Nanobody design against a Phaeobacter helix-turn-helix domain protein

The target is a helix-turn-helix domain protein from Phaeobacter.

Target sequence: MTATYDTIAMRERLQALLEEHGVSMRVASIKGESTPGYLHSVIKGGAEPTVQKLAQICSANGFSLAYVLFGFEVSPETERLMALMEKEPQARDGILSLLDKK

Starting nanobody, numbered sequentially along the chain: QVKLEESGGGLVQAGRSLRLSCAASEHTSSIVYMGWFRQAPGKERESVAVISVFSGRASYADSVKGRFTISRDNAKKTLYLQMNSLKPEDTAVYYCAARGNGEPGLGSWGQGTQVTVSS

A model of the two together, with the target as the first chain:
Amino acid sequence: MTATYDTIAMRERLQALLEEHGVSMRVASIKGESTPGYLHSVIKGGAEPTVQKLAQICSANGFSLAYVLFGFEVSPETERLMALMEKEPQARDGILSLLDKK
Amino acid sequence: QVKLEESGGGLVQAGRSLRLSCAASEHTSSIVYMGWFRQAPGKERESVAVISVFSGRASYADSVKGRFTISRDNAKKTLYLQMNSLKPEDTAVYYCAARGNGEPGLGSWGQGTQVTVSS
Repeated sequence: MTATYDTIAMRERLQALLEEHGVSMRVASIKGESTPGYLHSVIKGGAEPTVQKLAQICSANGFSLAYVLFGFEVSPETERLMALMEKEPQARDGILSLLDKK
Repeated sequence: QVKLEESGGGLVQAGRSLRLSCAASEHTSSIVYMGWFRQAPGKERESVAVISVFSGRASYADSVKGRFTISRDNAKKTLYLQMNSLKPEDTAVYYCAARGNGEPGLGSWGQGTQVTVSS
């Protein structure tokens, strides 16, 4: 799976998370120790956020930075599996063959 | 598509507690966020509590913070809402909802369970 950054989709995901959490752009910005208007400028105003600011805001509000940026995240269990597969090339190749047979 | 079924609602006296459950069916989609939402008569549906499945971090509406606790049992794929110190203002239909990995928003909703808090 290839993660691709799409600014429009990123803004849409961020807005959806705010709505789902019941948190305003202003409150979420302040939680991330940013100016009250920061998220409004990013989501509505077209400003380009820094990774540092997005990470701070996501962490403070319980949002996944990976999900916000790319629309997908990998579970800790899957990350562990990937690490183990790098140590076991034949097991990795067998699993890939099985999954690719769709 | 994840099927969600709420349970645990009912009539309860103010000041008492209630625990809601939301069972998720086995499906191929990866759930990344779940939450509880409520709608009182004449009001818009509002977020009550949400939890990130992978991190376990929770977020709460100001009106319930300190009284309600959201949690999830990954093994049972069940979401819970522990509601303590209930008030008549908590009276509503409570909905469970989930967002799958890669989805732009909450795509799966339960049918709701009624919670009525009497004074």

All structures and outcomes here are computed rather than measured, so real binding may differ.

1. R57P+S59G+R99H makes predicted binding weaker than that of the starting nanobody, which remains the parent sequence. In the parent's CDR2, Arg57 hydrogen-bonds to the backbone of target Ser59 and lies against target Gly62, while the binder's own Ser59 rests on target His21. In CDR3, Arg99 forms a salt bridge with target Glu20 and a hydrogen bond with target Tyr67. The candidate cannot be placed reliably on the target. Histidine is shorter than arginine and mostly uncharged, so a lost salt bridge is plausible, but any of the edits could be responsible.

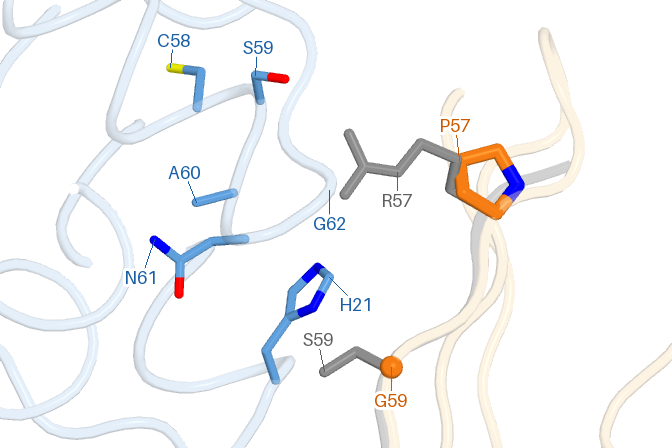
R57P and S59G are laid onto the parent's pose near target His21, Ser59 and Gly62, with old side chains in gray, new ones in orange and target residues in blue. Only one of the repeated predictions is pictured each time, with dashes for its possible hydrogen bonds; some don't hold up in repeat predictions, and the text doesn't count them.

2. With F54L+S59F+L106M, predicted affinity falls. The parent's Phe54, in CDR2, lies along the target stretch from Glu73 to Pro76, and its Leu106, in CDR3, meets target Glu20 through packing and a backbone hydrogen bond. The candidate reshapes both side chains and puts a large ring at binder position 59, beside target His21. Its binding mode is uncertain, so the loss cannot be traced to a particular contact.

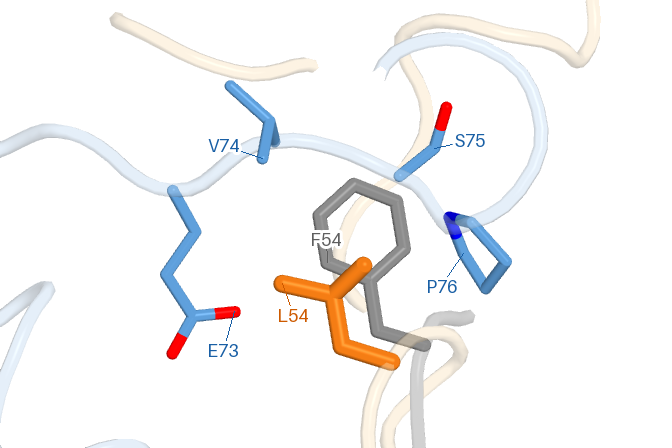
F54L is shown with target Glu73, Val74, Ser75 and Pro76.

3. R57S is predicted to be neutral, and the parent sequence is kept. The short serine gives up the hydrogen bond to the backbone of target Ser59 and only grazes target Gly62. This suggests that the contacts of binder Arg57 contribute little.

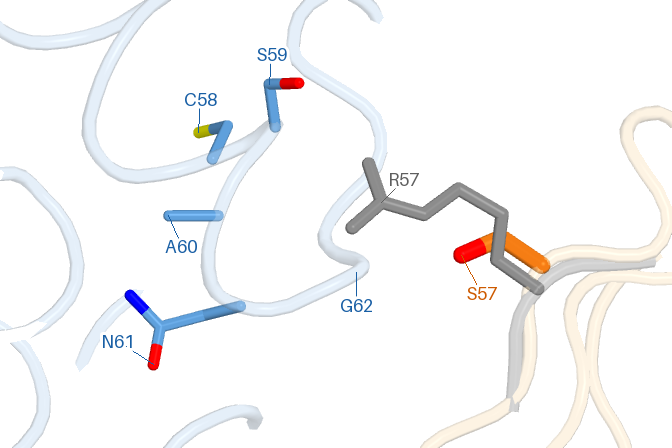
R57S is shown beside the target segment from Cys58 to Gly62.

4. R99V+G102S+E103F, all in CDR3, is predicted to be deleterious. In the parent, Gly102 makes a backbone-to-backbone hydrogen bond with target Gly71, and the backbone of Glu103 bonds to target Tyr67. Such bonds can in principle survive a new side chain, whereas valine cannot reproduce the salt bridge from binder Arg99 to target Glu20. That makes R99V a reasonable suspect, though the edit is not isolated and the candidate yields no dependable complex.

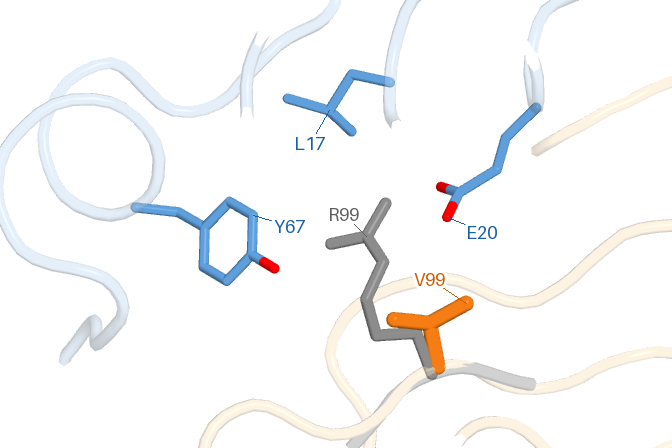
R99V is overlaid on the parent's pose with target Leu17, Glu20 and Tyr67.

5. Predicted binding is weaker with V50K alone. Binder Val50, in CDR2, sits against target His21, and with lysine there the nanobody has no well-defined placement. A long, charged side chain probably suits this close-packed spot less well than a compact hydrophobic one, even with acidic target residues nearby.

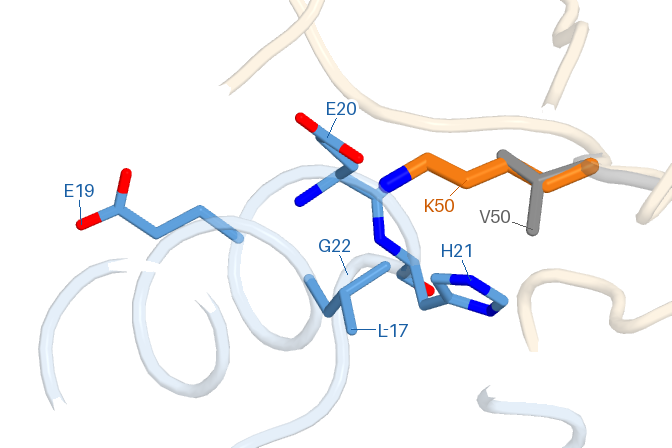
V50K is superimposed on the parent's pose near target Glu19, Glu20 and His21.

6. S52N raises predicted affinity, and this candidate becomes the parent sequence. Binder Ser52, in CDR2, has no consistent contact with the target, but Asn52 hydrogen-bonds to target Glu73. The longer amide side chain probably brings a donor within reach of the carboxylate. Contacts also appear around target Tyr67: binder Val32 and Tyr33 settle against it, and the backbone of binder Gly100 bonds to it. The benefit may therefore come partly from a better seating of the neighbouring loops.

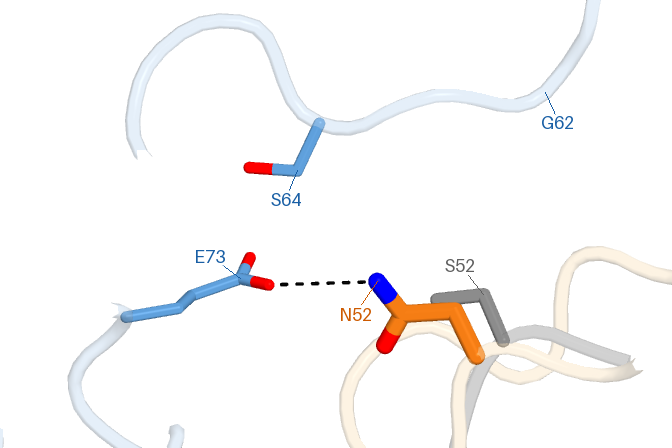
S52N is shown with target Gly62, Ser64 and Glu73.

7. For F54Y+R99F+G100Y, predicted binding is much weaker. In the parent, Arg99 lies against target Leu17 and Tyr67, hydrogen-bonds to that tyrosine and pairs with target Glu20. Phenylalanine offers bulk without the charge or the hydrogen bond. Next to it, tyrosine replaces binder Gly100, whose small size may help its backbone reach target Tyr67. Either edit could disturb CDR3, but there is no reliable model of the bound candidate to check.

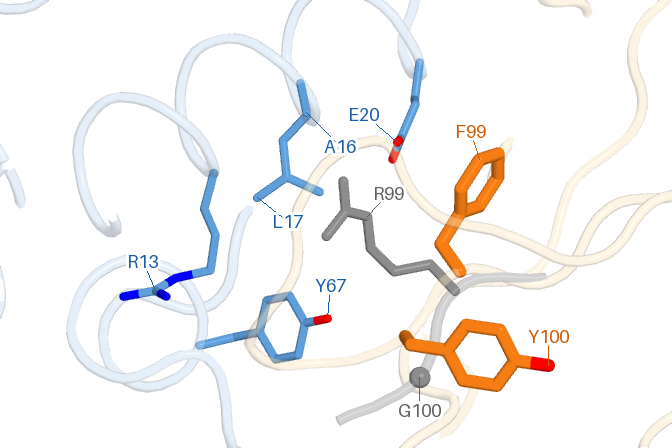
R99F and G100Y are laid onto the parent's pose near target Leu17, Glu20 and Tyr67.

8. Predicted affinity falls sharply with V50I+S59F+R99W. The parent's Val50 rests on target His21 and its Ser59 just brushes that residue, so enlarging both may crowd the site. Tryptophan at binder position 99 also removes the charge that pairs with target Glu20. The new contacts cannot be read with confidence. Each candidate so far that replaces binder Arg99 fares worse, although always in company with other edits.

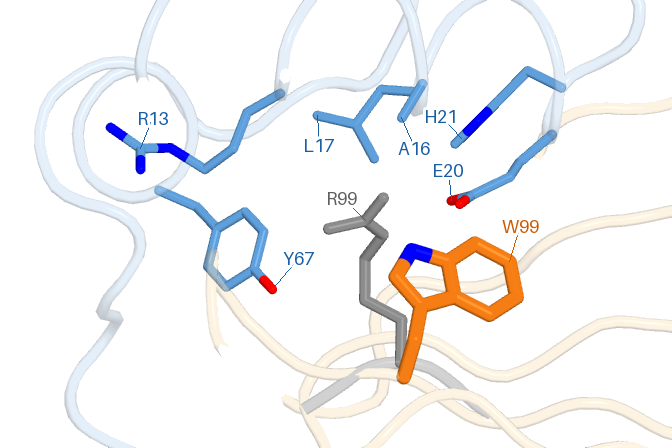
R99W is overlaid on the parent's pose with target Leu17, Glu20, His21 and Tyr67.

9. V53L+G102F+P104V is predicted to be beneficial, and all three edits enter the parent sequence. Binder Phe102 keeps the backbone bond to target Gly71 and adds packing against target Phe72. Binder Pro104 only skims target Ala16, whereas Val104 lies against Glu12 and Arg13 on the same target helix. Binder position 53 has no steady contact before or after. Elsewhere, binder Tyr33 gains a hydrogen bond to target His21 and loses one to the backbone of target Ser64, and both it and binder Val32 leave target Tyr67. The added CDR3 packing is a likely source of the gain, but no single edit can take the credit.

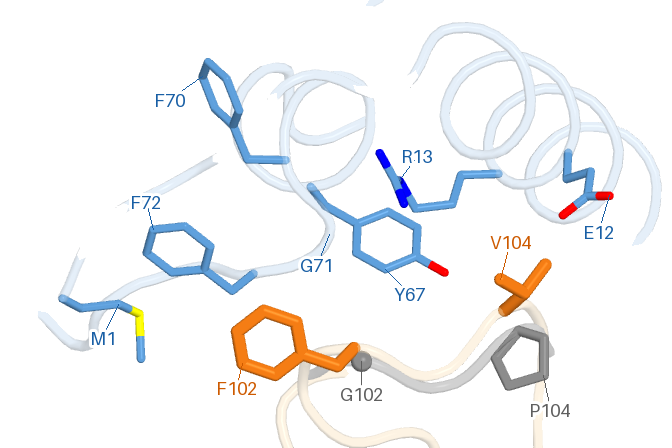
G102F and P104V are shown with target Glu12, Arg13, Gly71 and Phe72.

10. F102Y leaves predicted affinity about the same and is not carried forward. Tyrosine retains the backbone bond to target Gly71 and lies against both that glycine and target Phe72. The ring appears to serve equally well with or without a hydroxyl.

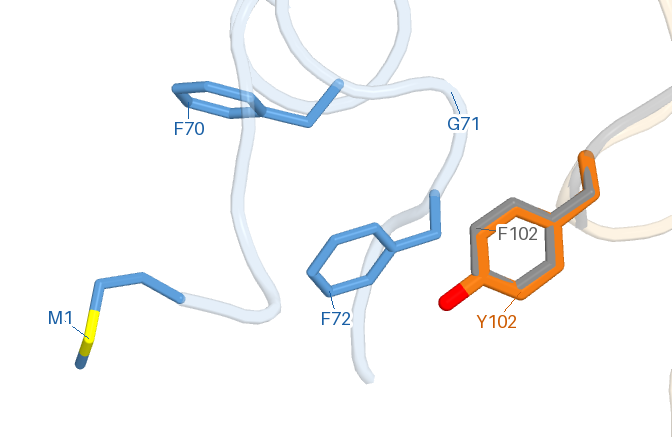
F102Y is shown beside target Met1, Phe70, Gly71 and Phe72.

11. With Y33A+A58T+S59N, predicted binding is stronger, and the candidate becomes the parent sequence. Binder Tyr33, in CDR1, contacts target Leu17 and Glu20 and hydrogen-bonds to target His21, while Ala33 keeps only a faint touch on Glu20. Binder Ser59 makes marginal contact with target His21 and Asn61, but Asn59 rests against His21 and bonds to its backbone. Binder position 58 has no stable contact in either form. Binder Val50 now reaches target Glu20 and the backbone of binder Gly105 bonds to target Tyr67, while binder Leu106 loses its backbone bond to Glu20. Removing the large ring may let its neighbours settle closer, or the new amide may outweigh its loss; this candidate does not separate the two.

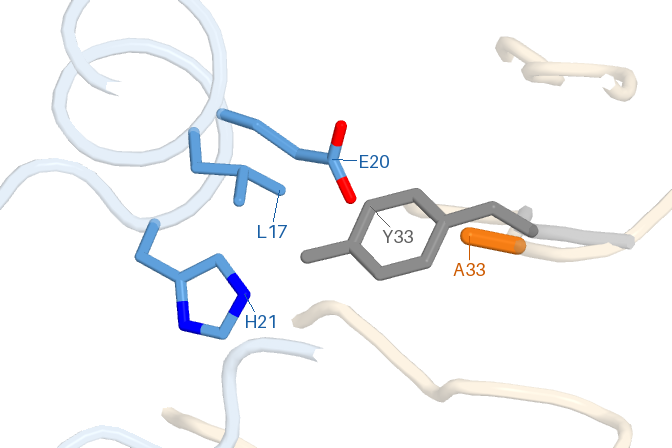
Y33A is shown with target Leu17, Glu20 and His21.

12. R57K has a neutral predicted effect, so the parent sequence stands. Lysine loses the hydrogen bond to the backbone of target Ser59 and scarcely reaches target Gly62. Meanwhile, binder Arg99 gains a salt bridge with target Glu73, and binder Phe102 meets target Met1. These gains might offset the loss, but R57S already suggests that the bond is dispensable.

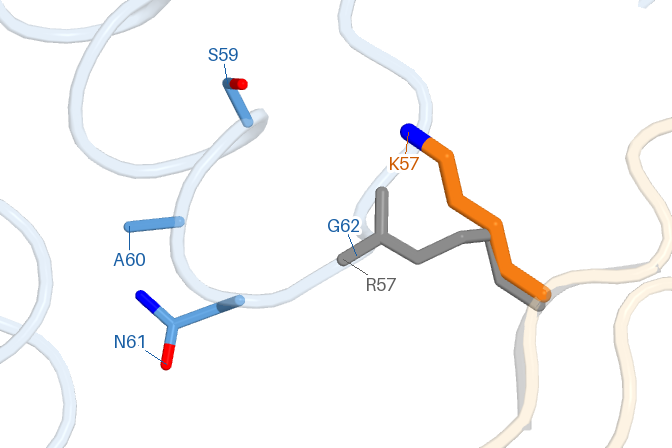
R57K is shown near target Ser59, Ala60, Asn61 and Gly62.

13. F54L+N59S+F102G lowers predicted affinity. Binder Leu54 covers target Glu73, Val74 and Ser75, as phenylalanine does. Binder Ser59 still touches and hydrogen-bonds to target His21, but the bond to its backbone is gone. Binder Gly102 keeps its backbone bond to target Gly71 while losing the packing on Gly71 and Phe72. Two of these edits undo parts of earlier gains, which supports a role for binder Asn59, Phe102 or both, without excluding a cost from F54L.

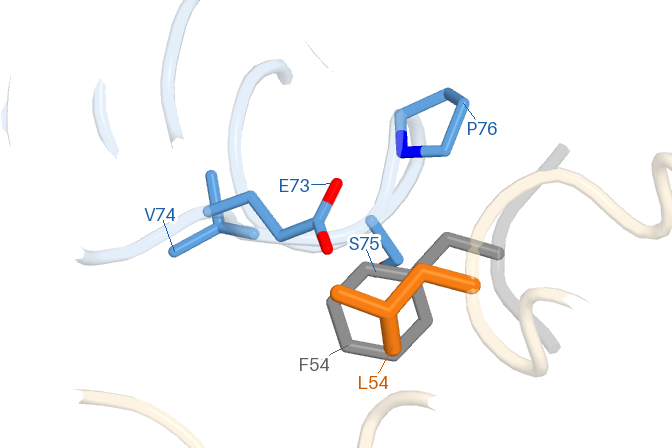
F54L is shown along the target stretch from Glu73 to Pro76.

14. Predicted binding is essentially unchanged by E103Q, which is not adopted. Binder position 103 bonds to target Tyr67 through its backbone with either residue, so the side chain's charge seems to matter little.

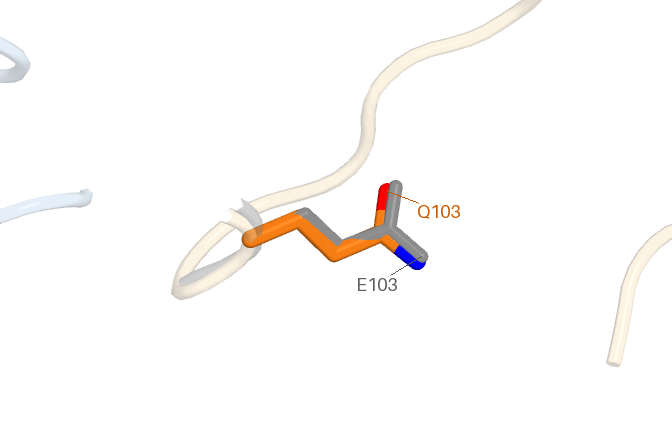
E103Q is shown with no target residue close enough to be drawn.

15. V50D+F54L+F102L is predicted to be strongly deleterious. Where binder Val50 fits against target Glu20 and His21, Asp50 puts a negative charge close to that of Glu20. Binder Arg57 and Asn59 also lose their bonds to the backbones of target Ser59 and His21, respectively. The leucines preserve most of the parent's contacts: Leu54 still spans target Glu73 to Ser75, and Leu102 still bonds to target Gly71 and touches target Phe72, though it no longer packs against the glycine. Charge repulsion is thus the likeliest cause, although it is not isolated. Together with V50K, this suggests that binder position 50 suits neither charge.

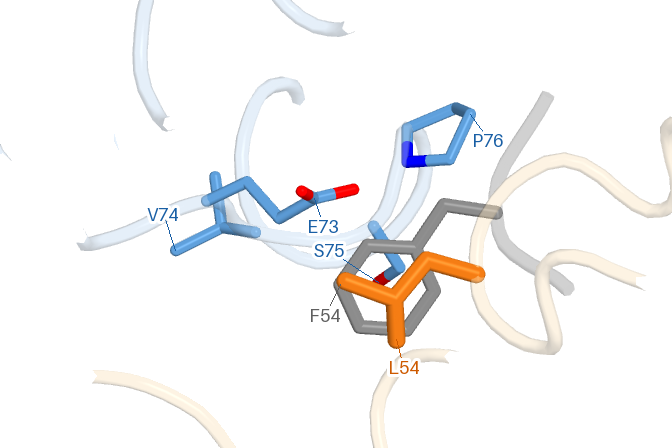
F54L is shown next to target Glu73, Val74, Ser75 and Pro76.

16. F54Y is predicted to be neutral, and the parent sequence is retained. Tyrosine lies along target Glu73, Val74 and Ser75 just as phenylalanine does. Its tolerance here suggests that the large loss in candidate 7 stems from the CDR3 edits, although that candidate has a different parent.

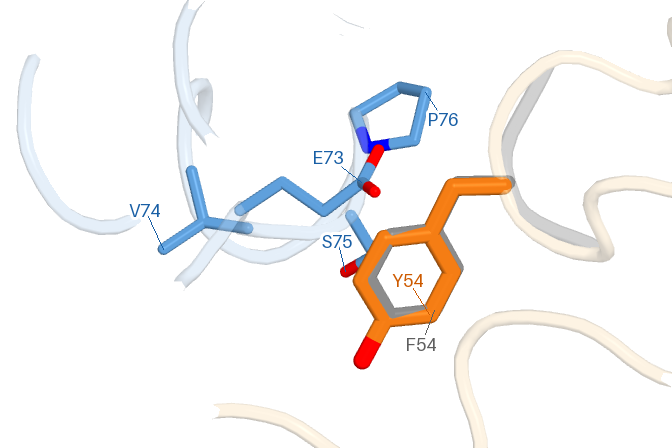
F54Y is shown with the target segment from Glu73 to Pro76.

The best design overall is candidate 11, which carries Y33A+S52N+V53L+A58T+S59N+G102F+P104V. Its predicted binding is much stronger than that of the starting nanobody, and its interface is modelled with confidence.

Final sequence: QVKLEESGGGLVQAGRSLRLSCAASEHTSSIVAMGWFRQAPGKERESVAVINLFSGRTNYADSVKGRFTISRDNAKKTLYLQMNSLKPEDTAVYYCAARGNFEVGLGSWGQGTQVTVSS

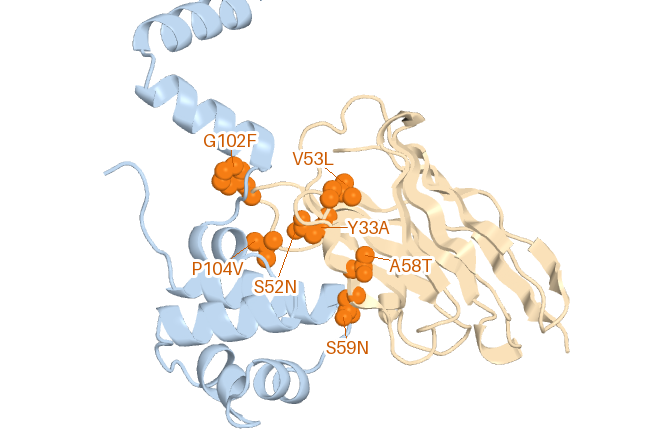
The whole final complex is shown with the target in pale blue, the binder in pale orange and the side chains that differ from the start as orange spheres.

The predictions favor a binder that surrounds target Glu20 and His21 with a well-placed positive charge and otherwise uncharged packing. Binder Arg99 supplies the salt bridge, binder Phe37, Val50 and Leu106 lie against Glu20, and framework Ser47 bonds to its backbone. Asparagine is favored at binder position 52, where it reaches target Glu73 and gives the only gain traced to a single edit. Asparagine at binder position 59, bonding to the backbone of target His21, is favored as part of a set that includes a small residue at binder position 33.

Along the target loop from Gly71 to Ser75, the predictions favor aromatic residues at binder positions 54 and 102, with phenylalanine and tyrosine about equal; leucine appears there only in combinations that fare worse. CDR3 adds backbone bonds to target Tyr67 and Gly71, a bond from binder Asn101 to the backbone of target Glu73, and packing from binder Val104 against target Glu12 and Arg13. Binder positions 57 and 103 tolerate the single edits tried. The predictions argue against a charge at binder position 50 and, on the evidence of combined edits only, against replacing binder Arg99 or placing bulky rings at binder positions 59 and 100.